Client: How does a nanobody grip a surface where aromatic rings and hydrophobic side chains lie among charges of both signs? My target is the transposase IS30-like HTH domain-containing protein from Methanocorpusculum labreanum.

Target: MRHWYDFPELLDRRKLKGLVDAGLSVRELSVREGCSRQCVVTALNRHGLTAKGQRGVMPRFLGRRKG

Starting nanobody: QVQLVESGGGPVEAGGSLRLSCAASGRTGSIPLLAWFRQAPGKEREFLSVLSWSSGVTSIADSVKGRFTMSRDPAKITVYLQMNGLKPEDTAVYYCAAETFDSGGYIGGEGAYDDWGQGTQVTVSS

The predicted pose of the binder on its target:
Amino acid sequence: MRHWYDFPELLDRRKLKGLVDAGLSVRELSVREGCSRQCVVTALNRHGLTAKGQRGVMPRFLGRRKG
Amino acid sequence: QVQLVESGGGPVEAGGSLRLSCAASGRTGSIPLLAWFRQAPGKEREFLSVLSWSSGVTSIADSVKGRFTMSRDPAKITVYLQMNGLKPEDTAVYYCAAETFDSGGYIGGEGAYDDWGQGTQVTVSS
Repeated sequence: MRHWYDFPELLDRRKLKGLVDAGLSVRELSVREGCSRQCVVTALNRHGLTAKGQRGVMPRFLGRRKG
Repeated sequence: QVQLVESGGGPVEAGGSLRLSCAASGRTGSIPLLAWFRQAPGKEREFLSVLSWSSGVTSIADSVKGRFTMSRDPAKITVYLQMNGLKPEDTAVYYCAAETFDSGGYIGGEGAYDDWGQGTQVTVSS
């Protein structure tokens, strides 16, 4: 089983941010990477990024980014 | 608990190179992420890079991209930071850190990492 950190474009923040900035949604990232939407959301959260189609996540994760 | 020991620091002239090592021991069977941070005097710890142990995939901070590279030795639980083109502003204590449990935190933040080494000093003279 591959984890989010085993996907080069998901672990490399620069690459992932580039895809997010280009407007790829969570679904589009999931299809592109060949991994679940959960896998993509996990990667986005671990990098402090948000993509289209990602819901209800930002307020809870702001405190974790400081910790 | 994972024990981390950094080595390879020391004095170096501007423009020079160093390779830092971080050897892991203890409960190493579930280390998904290993990272390098540094702390210059009077500053907060700065994220430099992270490596996925299982795949060897890395991410490097923009501030050191093109000069620093992270790698691993698959034969042992050891990661490296290759530092080229060193500048006086790279002078800092360099730390290795491991995430051994899912913290859910931002991986560029020190709070995401459970275990830390004591650090190795890098001093770059002009």

Consultant: It has to cover the nonpolar parts while satisfying the polar groups beside them. Numbering sequentially along each chain, the nanobody's CDR1 meets target Y5, CDR2 runs along D6, P8 and L11 through R13, and CDR3 reaches W4, R46 and H47. Nanobody E99 and framework D62 form salt bridges with target R46 and R14, respectively. Every structure and binding change here is computed from modelled interfaces, with nothing measured. Each mutant is compared with the working design, the best so far.

Client: What does G105->S do in CDR3?

Consultant: Predicted affinity is essentially unchanged, so glycine stays. Both residues hydrogen-bond to target R46 through their backbone, which needs no particular side chain.

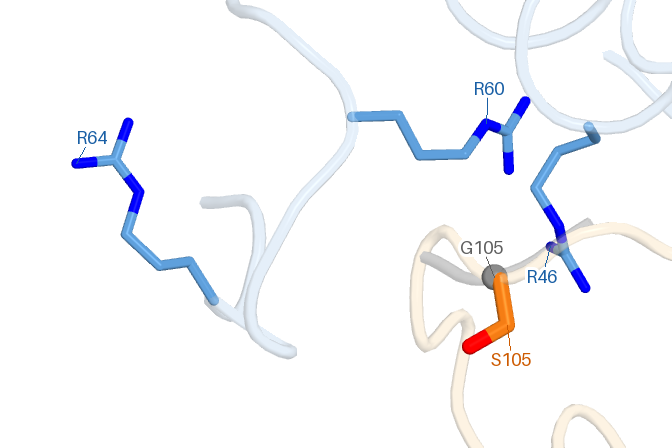
G105->S near target R46, R60 and R64, with the old side chain gray, the new one orange and target residues blue. Only one of the repeated predictions is pictured each time, with dashes for its possible hydrogen bonds; the text counts only contacts that most of the models share.

Client: And L33->A in CDR1?

Consultant: That is predicted to weaken binding, and leucine is retained. It rests against target Y5, whereas the mutant has no reliable modelled placement. Alanine is probably too short to support the ring.

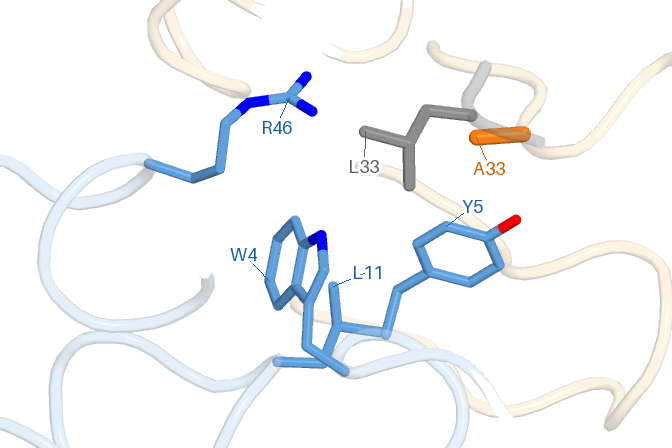
L33->A with target W4, Y5, L11 and R46.

Client: How about S54->A in CDR2?

Consultant: Predicted binding is about the same, and the working design stands. Serine donates a hydrogen bond to target D6, while alanine only grazes it. That bond seems expendable, perhaps because nanobody S52 also bonds to D6.

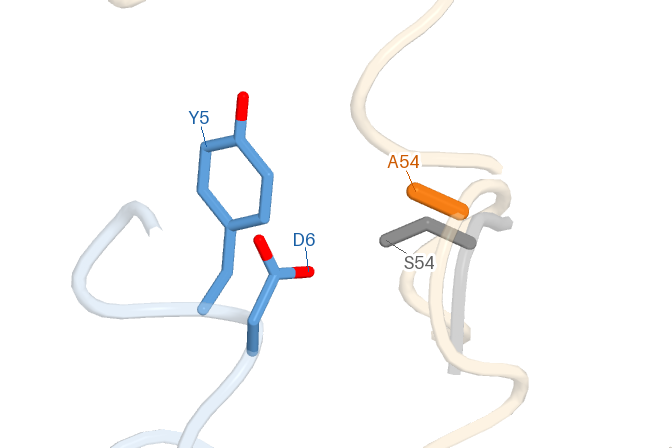
S54->A beside target Y5 and D6.

Client: What happens with G111->Y in CDR3?

Consultant: Predicted affinity hardly moves, so it is not adopted. Neither residue makes lasting contact with the target, leaving the added ring without a steady partner.

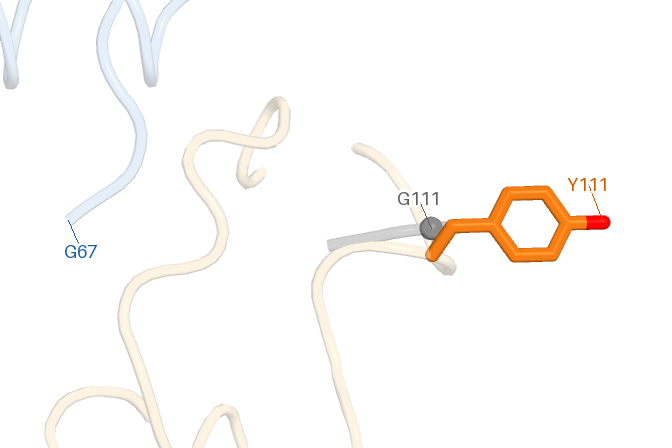
G111->Y with target G67.

Client: What about S54->P?

Consultant: Predicted binding is similar, and serine stays. Proline lacks the hydroxyl that bonds to target D6, but this mutant's placement is uncertain, making it weak evidence that proline fits.

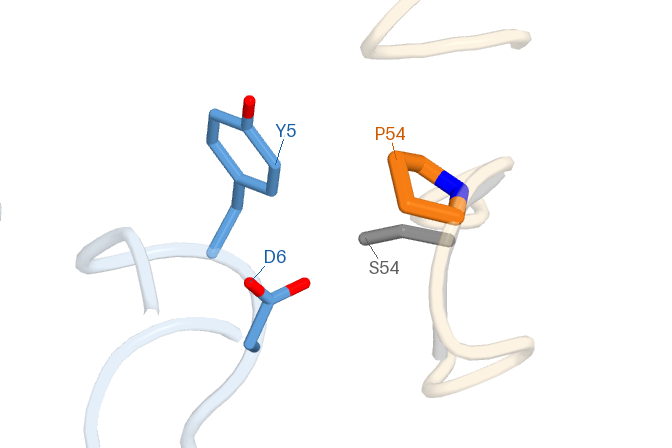
S54->P near target Y5 and D6.

Client: And S59->H, further along CDR2?

Consultant: Predicted affinity is lower, so we keep serine. It lies against target D12 and hydrogen-bonds to the backbone of R13. Histidine yields no dependable pose; its ring may be too large for so close an approach.

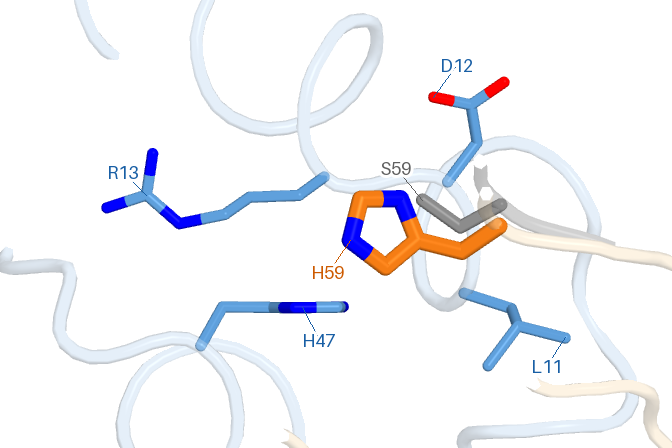
S59->H among target L11, D12, R13 and H47.

Client: What does G105->L/Y106->L do in CDR3?

Consultant: The pair is predicted to strengthen binding greatly and becomes the working design. Position 105 keeps its backbone bond to target R46 and adds contact with G63. At 106, tyrosine lay against target H47, while leucine touches both H47 and R64. A flexible aliphatic side chain may fit there better than a rigid ring, but this mutant cannot divide the credit between the mutations.

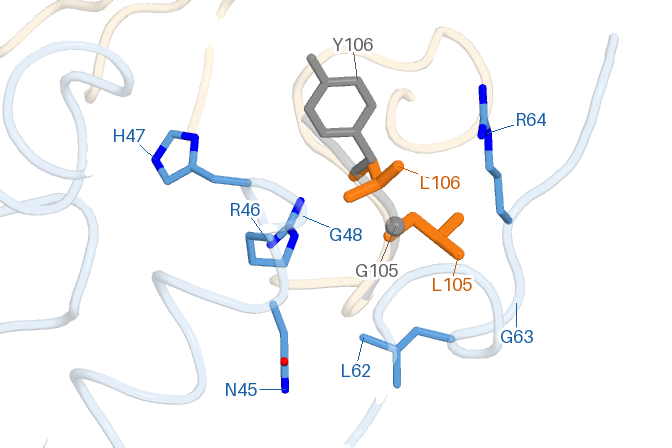
G105->L/Y106->L with target R46, H47, G63 and R64.

Client: How does S54->D fare?

Consultant: Predicted binding is much weaker, and it is rejected. The hydrogen bond to target D6 gives way to two neighboring negative charges. Since alanine was tolerated, repulsion is a likelier cause than the missing bond.

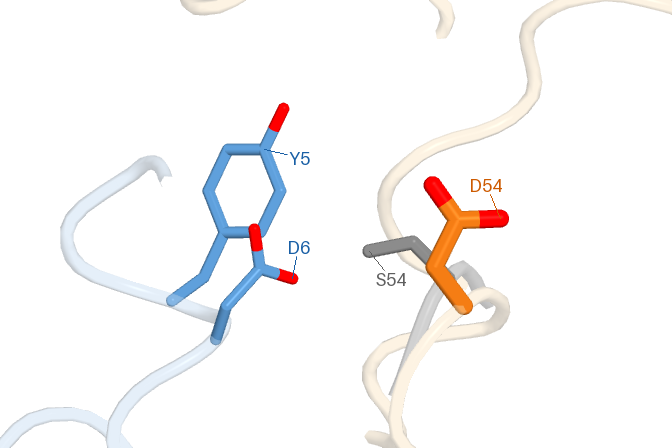
S54->D next to target Y5 and D6.

Client: What about V57->I in CDR2?

Consultant: This is predicted to stabilize the complex, and it joins the working design. Valine touches target P8 and L11; isoleucine also reaches D6 and F7, though nanobody S55 loses contact with D6. The extra carbon may cover this largely nonpolar patch more fully.

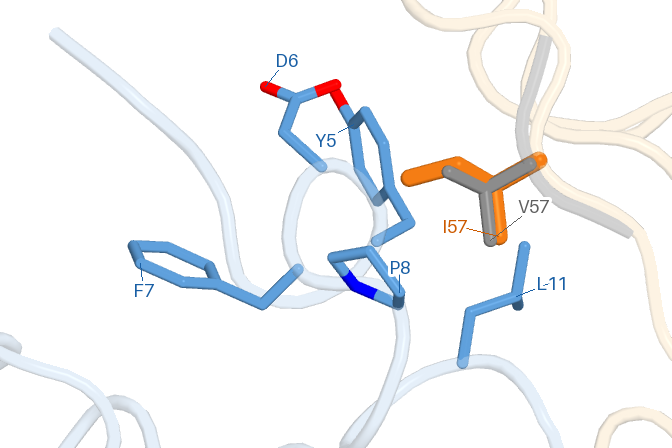
V57->I against target D6, F7, P8 and L11.

Client: And L105->A?

Consultant: Predicted affinity is comparable, so leucine remains. Both make the backbone bond to target R46, and leucine's G63 contact is no longer evident in the working design. Its bulk looks unnecessary, which points toward position 106 as the source of the earlier gain without proving it.

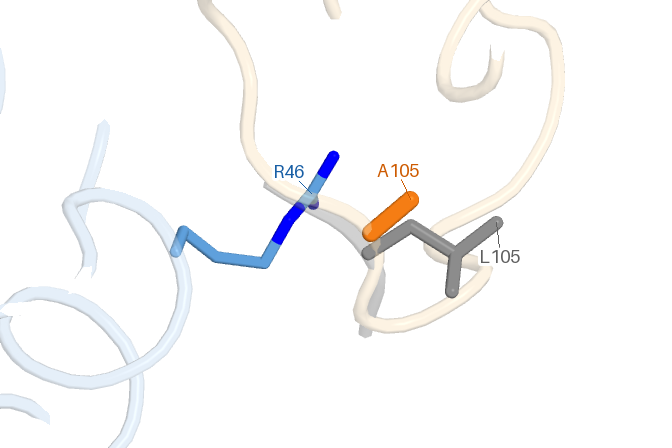
L105->A beside target R46.

Client: What happens with L106->F?

Consultant: It is predicted to destabilize the complex substantially, and leucine stays. Phenylalanine keeps the contact with target H47 and adds F61, so lost contacts do not explain the result. Together with the earlier replacement of tyrosine, it suggests that aromatic rings suit this position poorly.

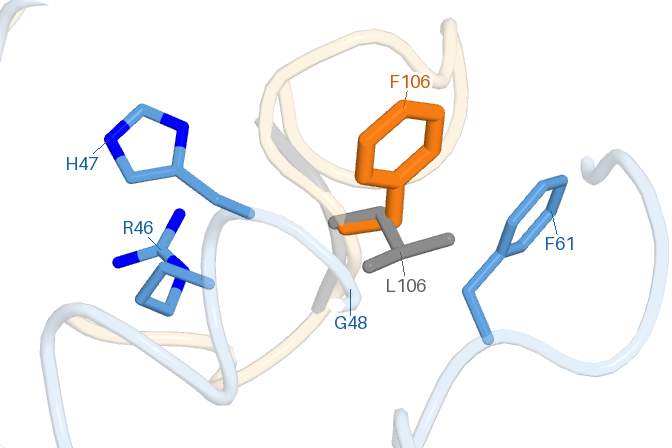
L106->F with target R46, H47 and F61, the old binder overlaid on the new pose.

Client: How about P32->Y/I107->T, in CDR1 and CDR3?

Consultant: Predicted affinity is far lower, and neither is kept. Proline touched target Y5, while isoleucine nestled against W4, R46 and H47 and shared a backbone-to-backbone hydrogen bond with R46. The mutant has no trustworthy pose. Smaller, polar threonine might cover that cluster poorly, but the tyrosine could equally be responsible.

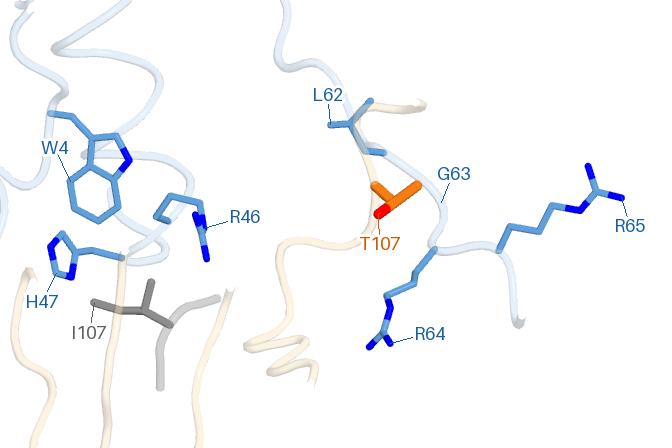
I107->T near target W4, R46 and H47, the mutant overlaid on the earlier design's pose.

Client: And P32->R alone?

Consultant: Predicted binding is stronger, so arginine enters the working design. Like proline, it lies against target Y5, though it also brings positive charge near R46. Elsewhere, nanobody V50 gains contact with target L11, and S55 touches and hydrogen-bonds to D6. Nanobody S52 and S59 lose their bonds to the target backbone at Y5 and R13, and I57 leaves F7. Arginine can pair well with an aromatic ring, but the gain might instead come from this wider resettling.

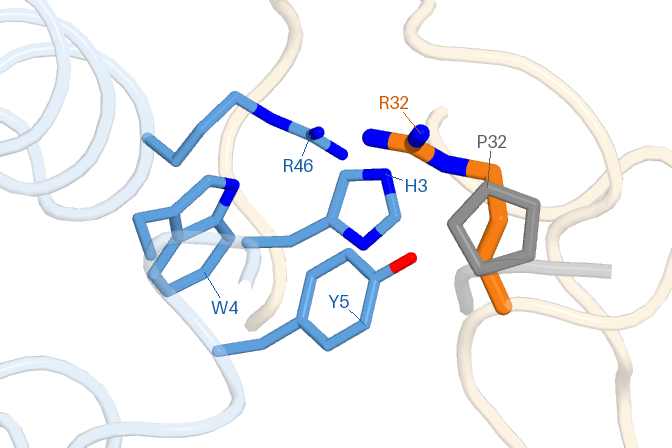
P32->R with target H3, W4, Y5 and R46.

Client: What does L106->T do?

Consultant: Predicted affinity stays about level, and leucine is kept. Threonine touches target R46 in place of H47. Avoiding a ring may matter more here than leucine's particular contact.

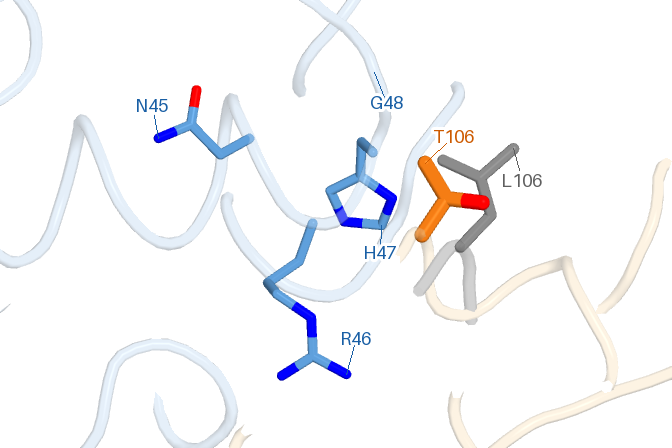
L106->T beside target R46 and H47.

Client: What about S52->D/T58->S in CDR2?

Consultant: The pair is predicted to weaken binding sharply and is dropped. Serine 52 touched target Y5 and hydrogen-bonded to D6, whereas threonine 58 only brushed L11. No reliable pose emerges. I suspect the acid near D6, though the pair cannot establish that.

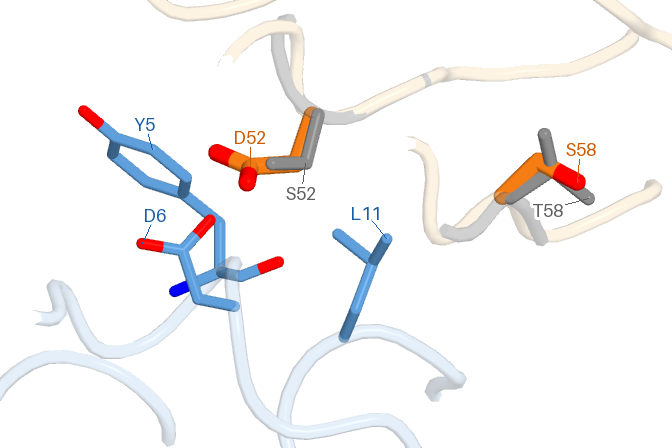
S52->D/T58->S near target Y5, D6 and L11, the mutant overlaid on the earlier design's pose.

Client: And I57->S?

Consultant: Predicted binding is little changed, so isoleucine remains. It contacted target D6, P8 and L11, while serine just skims the latter two. Nanobody V50 and S59 lose contact with L11 and S55 loses its D6 bond, but S59 regains its bond to the R13 backbone. That may compensate; still, hydrophobic coverage alone cannot explain both results at 57.

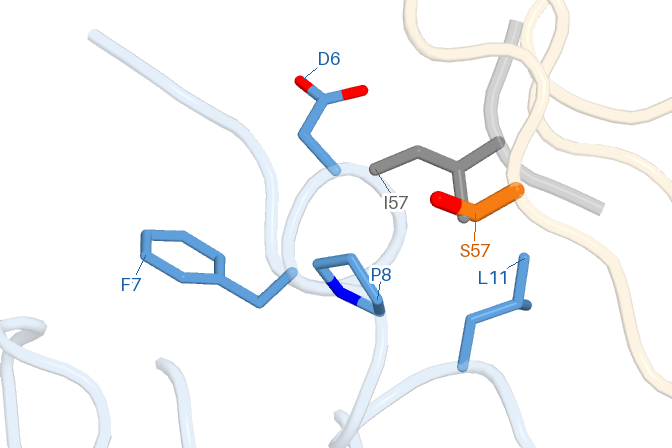
I57->S with target D6, F7, P8 and L11.

Client: How does S52->D fare by itself?

Consultant: Predicted affinity is much lower, so serine stays. Again there is no dependable pose, and this mutation is enough to account for the pair's decline. It replaces a hydrogen-bond donor to target D6 with a carboxylate that probably repels it.

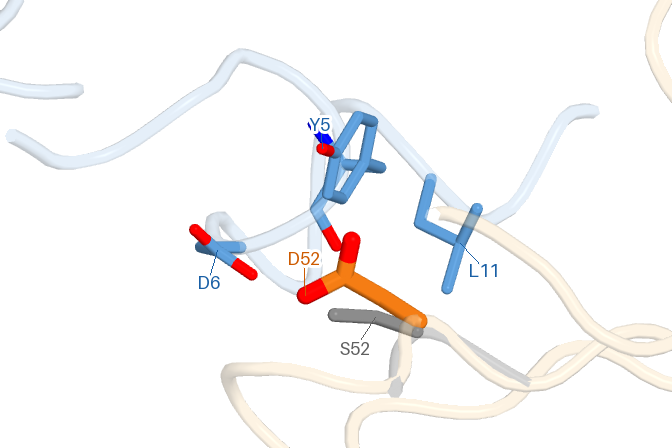
S52->D near target Y5, D6 and L11, the mutant overlaid on the earlier design's pose.

Client: What about S103->N in CDR3?

Consultant: No real change in binding is predicted, and it is not carried forward. Both side chains sit at the fringe of target R46. Nanobody D102 gains contact with that arginine, without apparent benefit.

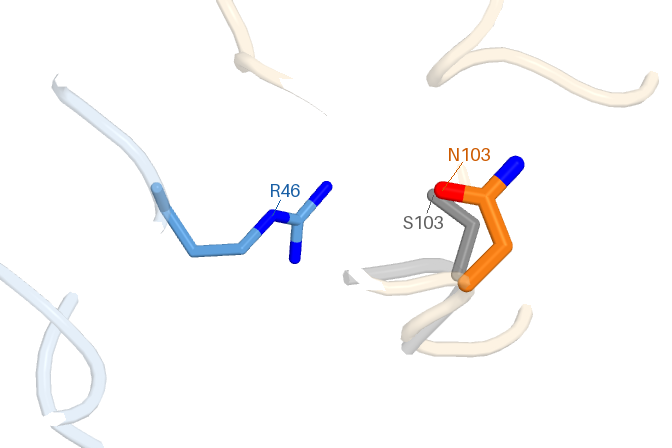
S103->N near target R46, the old binder overlaid on the new pose.

Client: And L33->F/A112->Y, in CDR1 and CDR3?

Consultant: Predicted binding is far weaker, and both are discarded. Phenylalanine adds target W4 to leucine's Y5 contact, while position 112 only grazes R46 with either side chain. Nanobody R32 moves away from Y5 and R46, and V50 leaves L11, although S55 and S59 gain bonds to the target backbone. The ring at 33 may displace R32, but neither mutation is isolated.

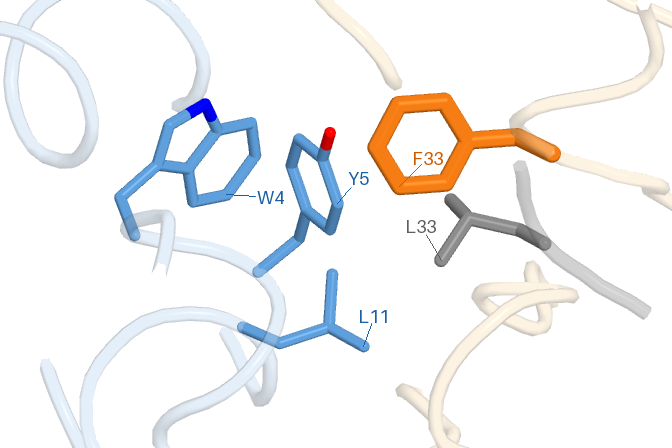
L33->F with target W4, Y5 and L11.

Client: Which design comes out best?

Consultant: The one carrying P32->R/V57->I/G105->L/Y106->L. Its predicted affinity is far higher than the starting nanobody's, and its interface is modelled with confidence.

Final nanobody: QVQLVESGGGPVEAGGSLRLSCAASGRTGSIRLLAWFRQAPGKEREFLSVLSWSSGITSIADSVKGRFTMSRDPAKITVYLQMNGLKPEDTAVYYCAAETFDSGLLIGGEGAYDDWGQGTQVTVSS

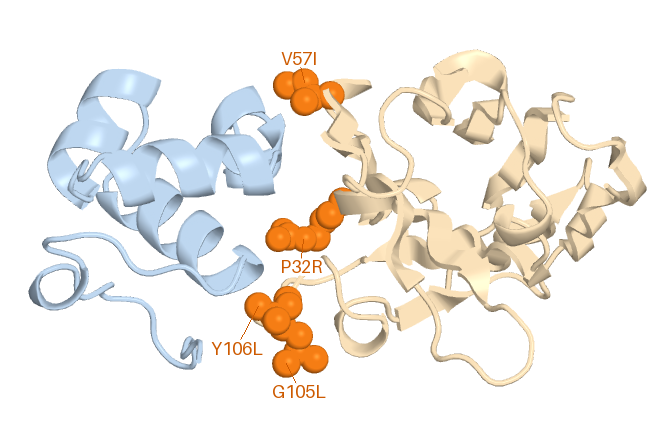
The whole final complex, with the target pale blue, the binder pale orange and side chains that differ from the start as orange spheres.

Client: So what does this target want from a binder?

Consultant: Around target Y5, the predictions favor arginine at nanobody position 32 and leucine at 33. Target D6 is met by small neutral hydrogen-bond donors, the serines at 52, 54 and 55, although the hydroxyl at 54 is dispensable. Isoleucine at 57 covers target P8 and L11, with serine also tolerated, and a small serine suits 59.

In CDR3, I107 sits against target W4, R46 and H47, and the backbones of 105 and 107 bond to R46. The side chain at 105 can vary, while 106 favors leucine or threonine. Nanobody E99 and D102 form salt bridges with target R46, and D62 with R14, though no mutant tests them.

The predictions argue against aspartate at 52 or 54, an aromatic ring at 106, histidine at 59 and alanine at 33. They favor keeping acids away from target D6 and offering them to the arginines instead.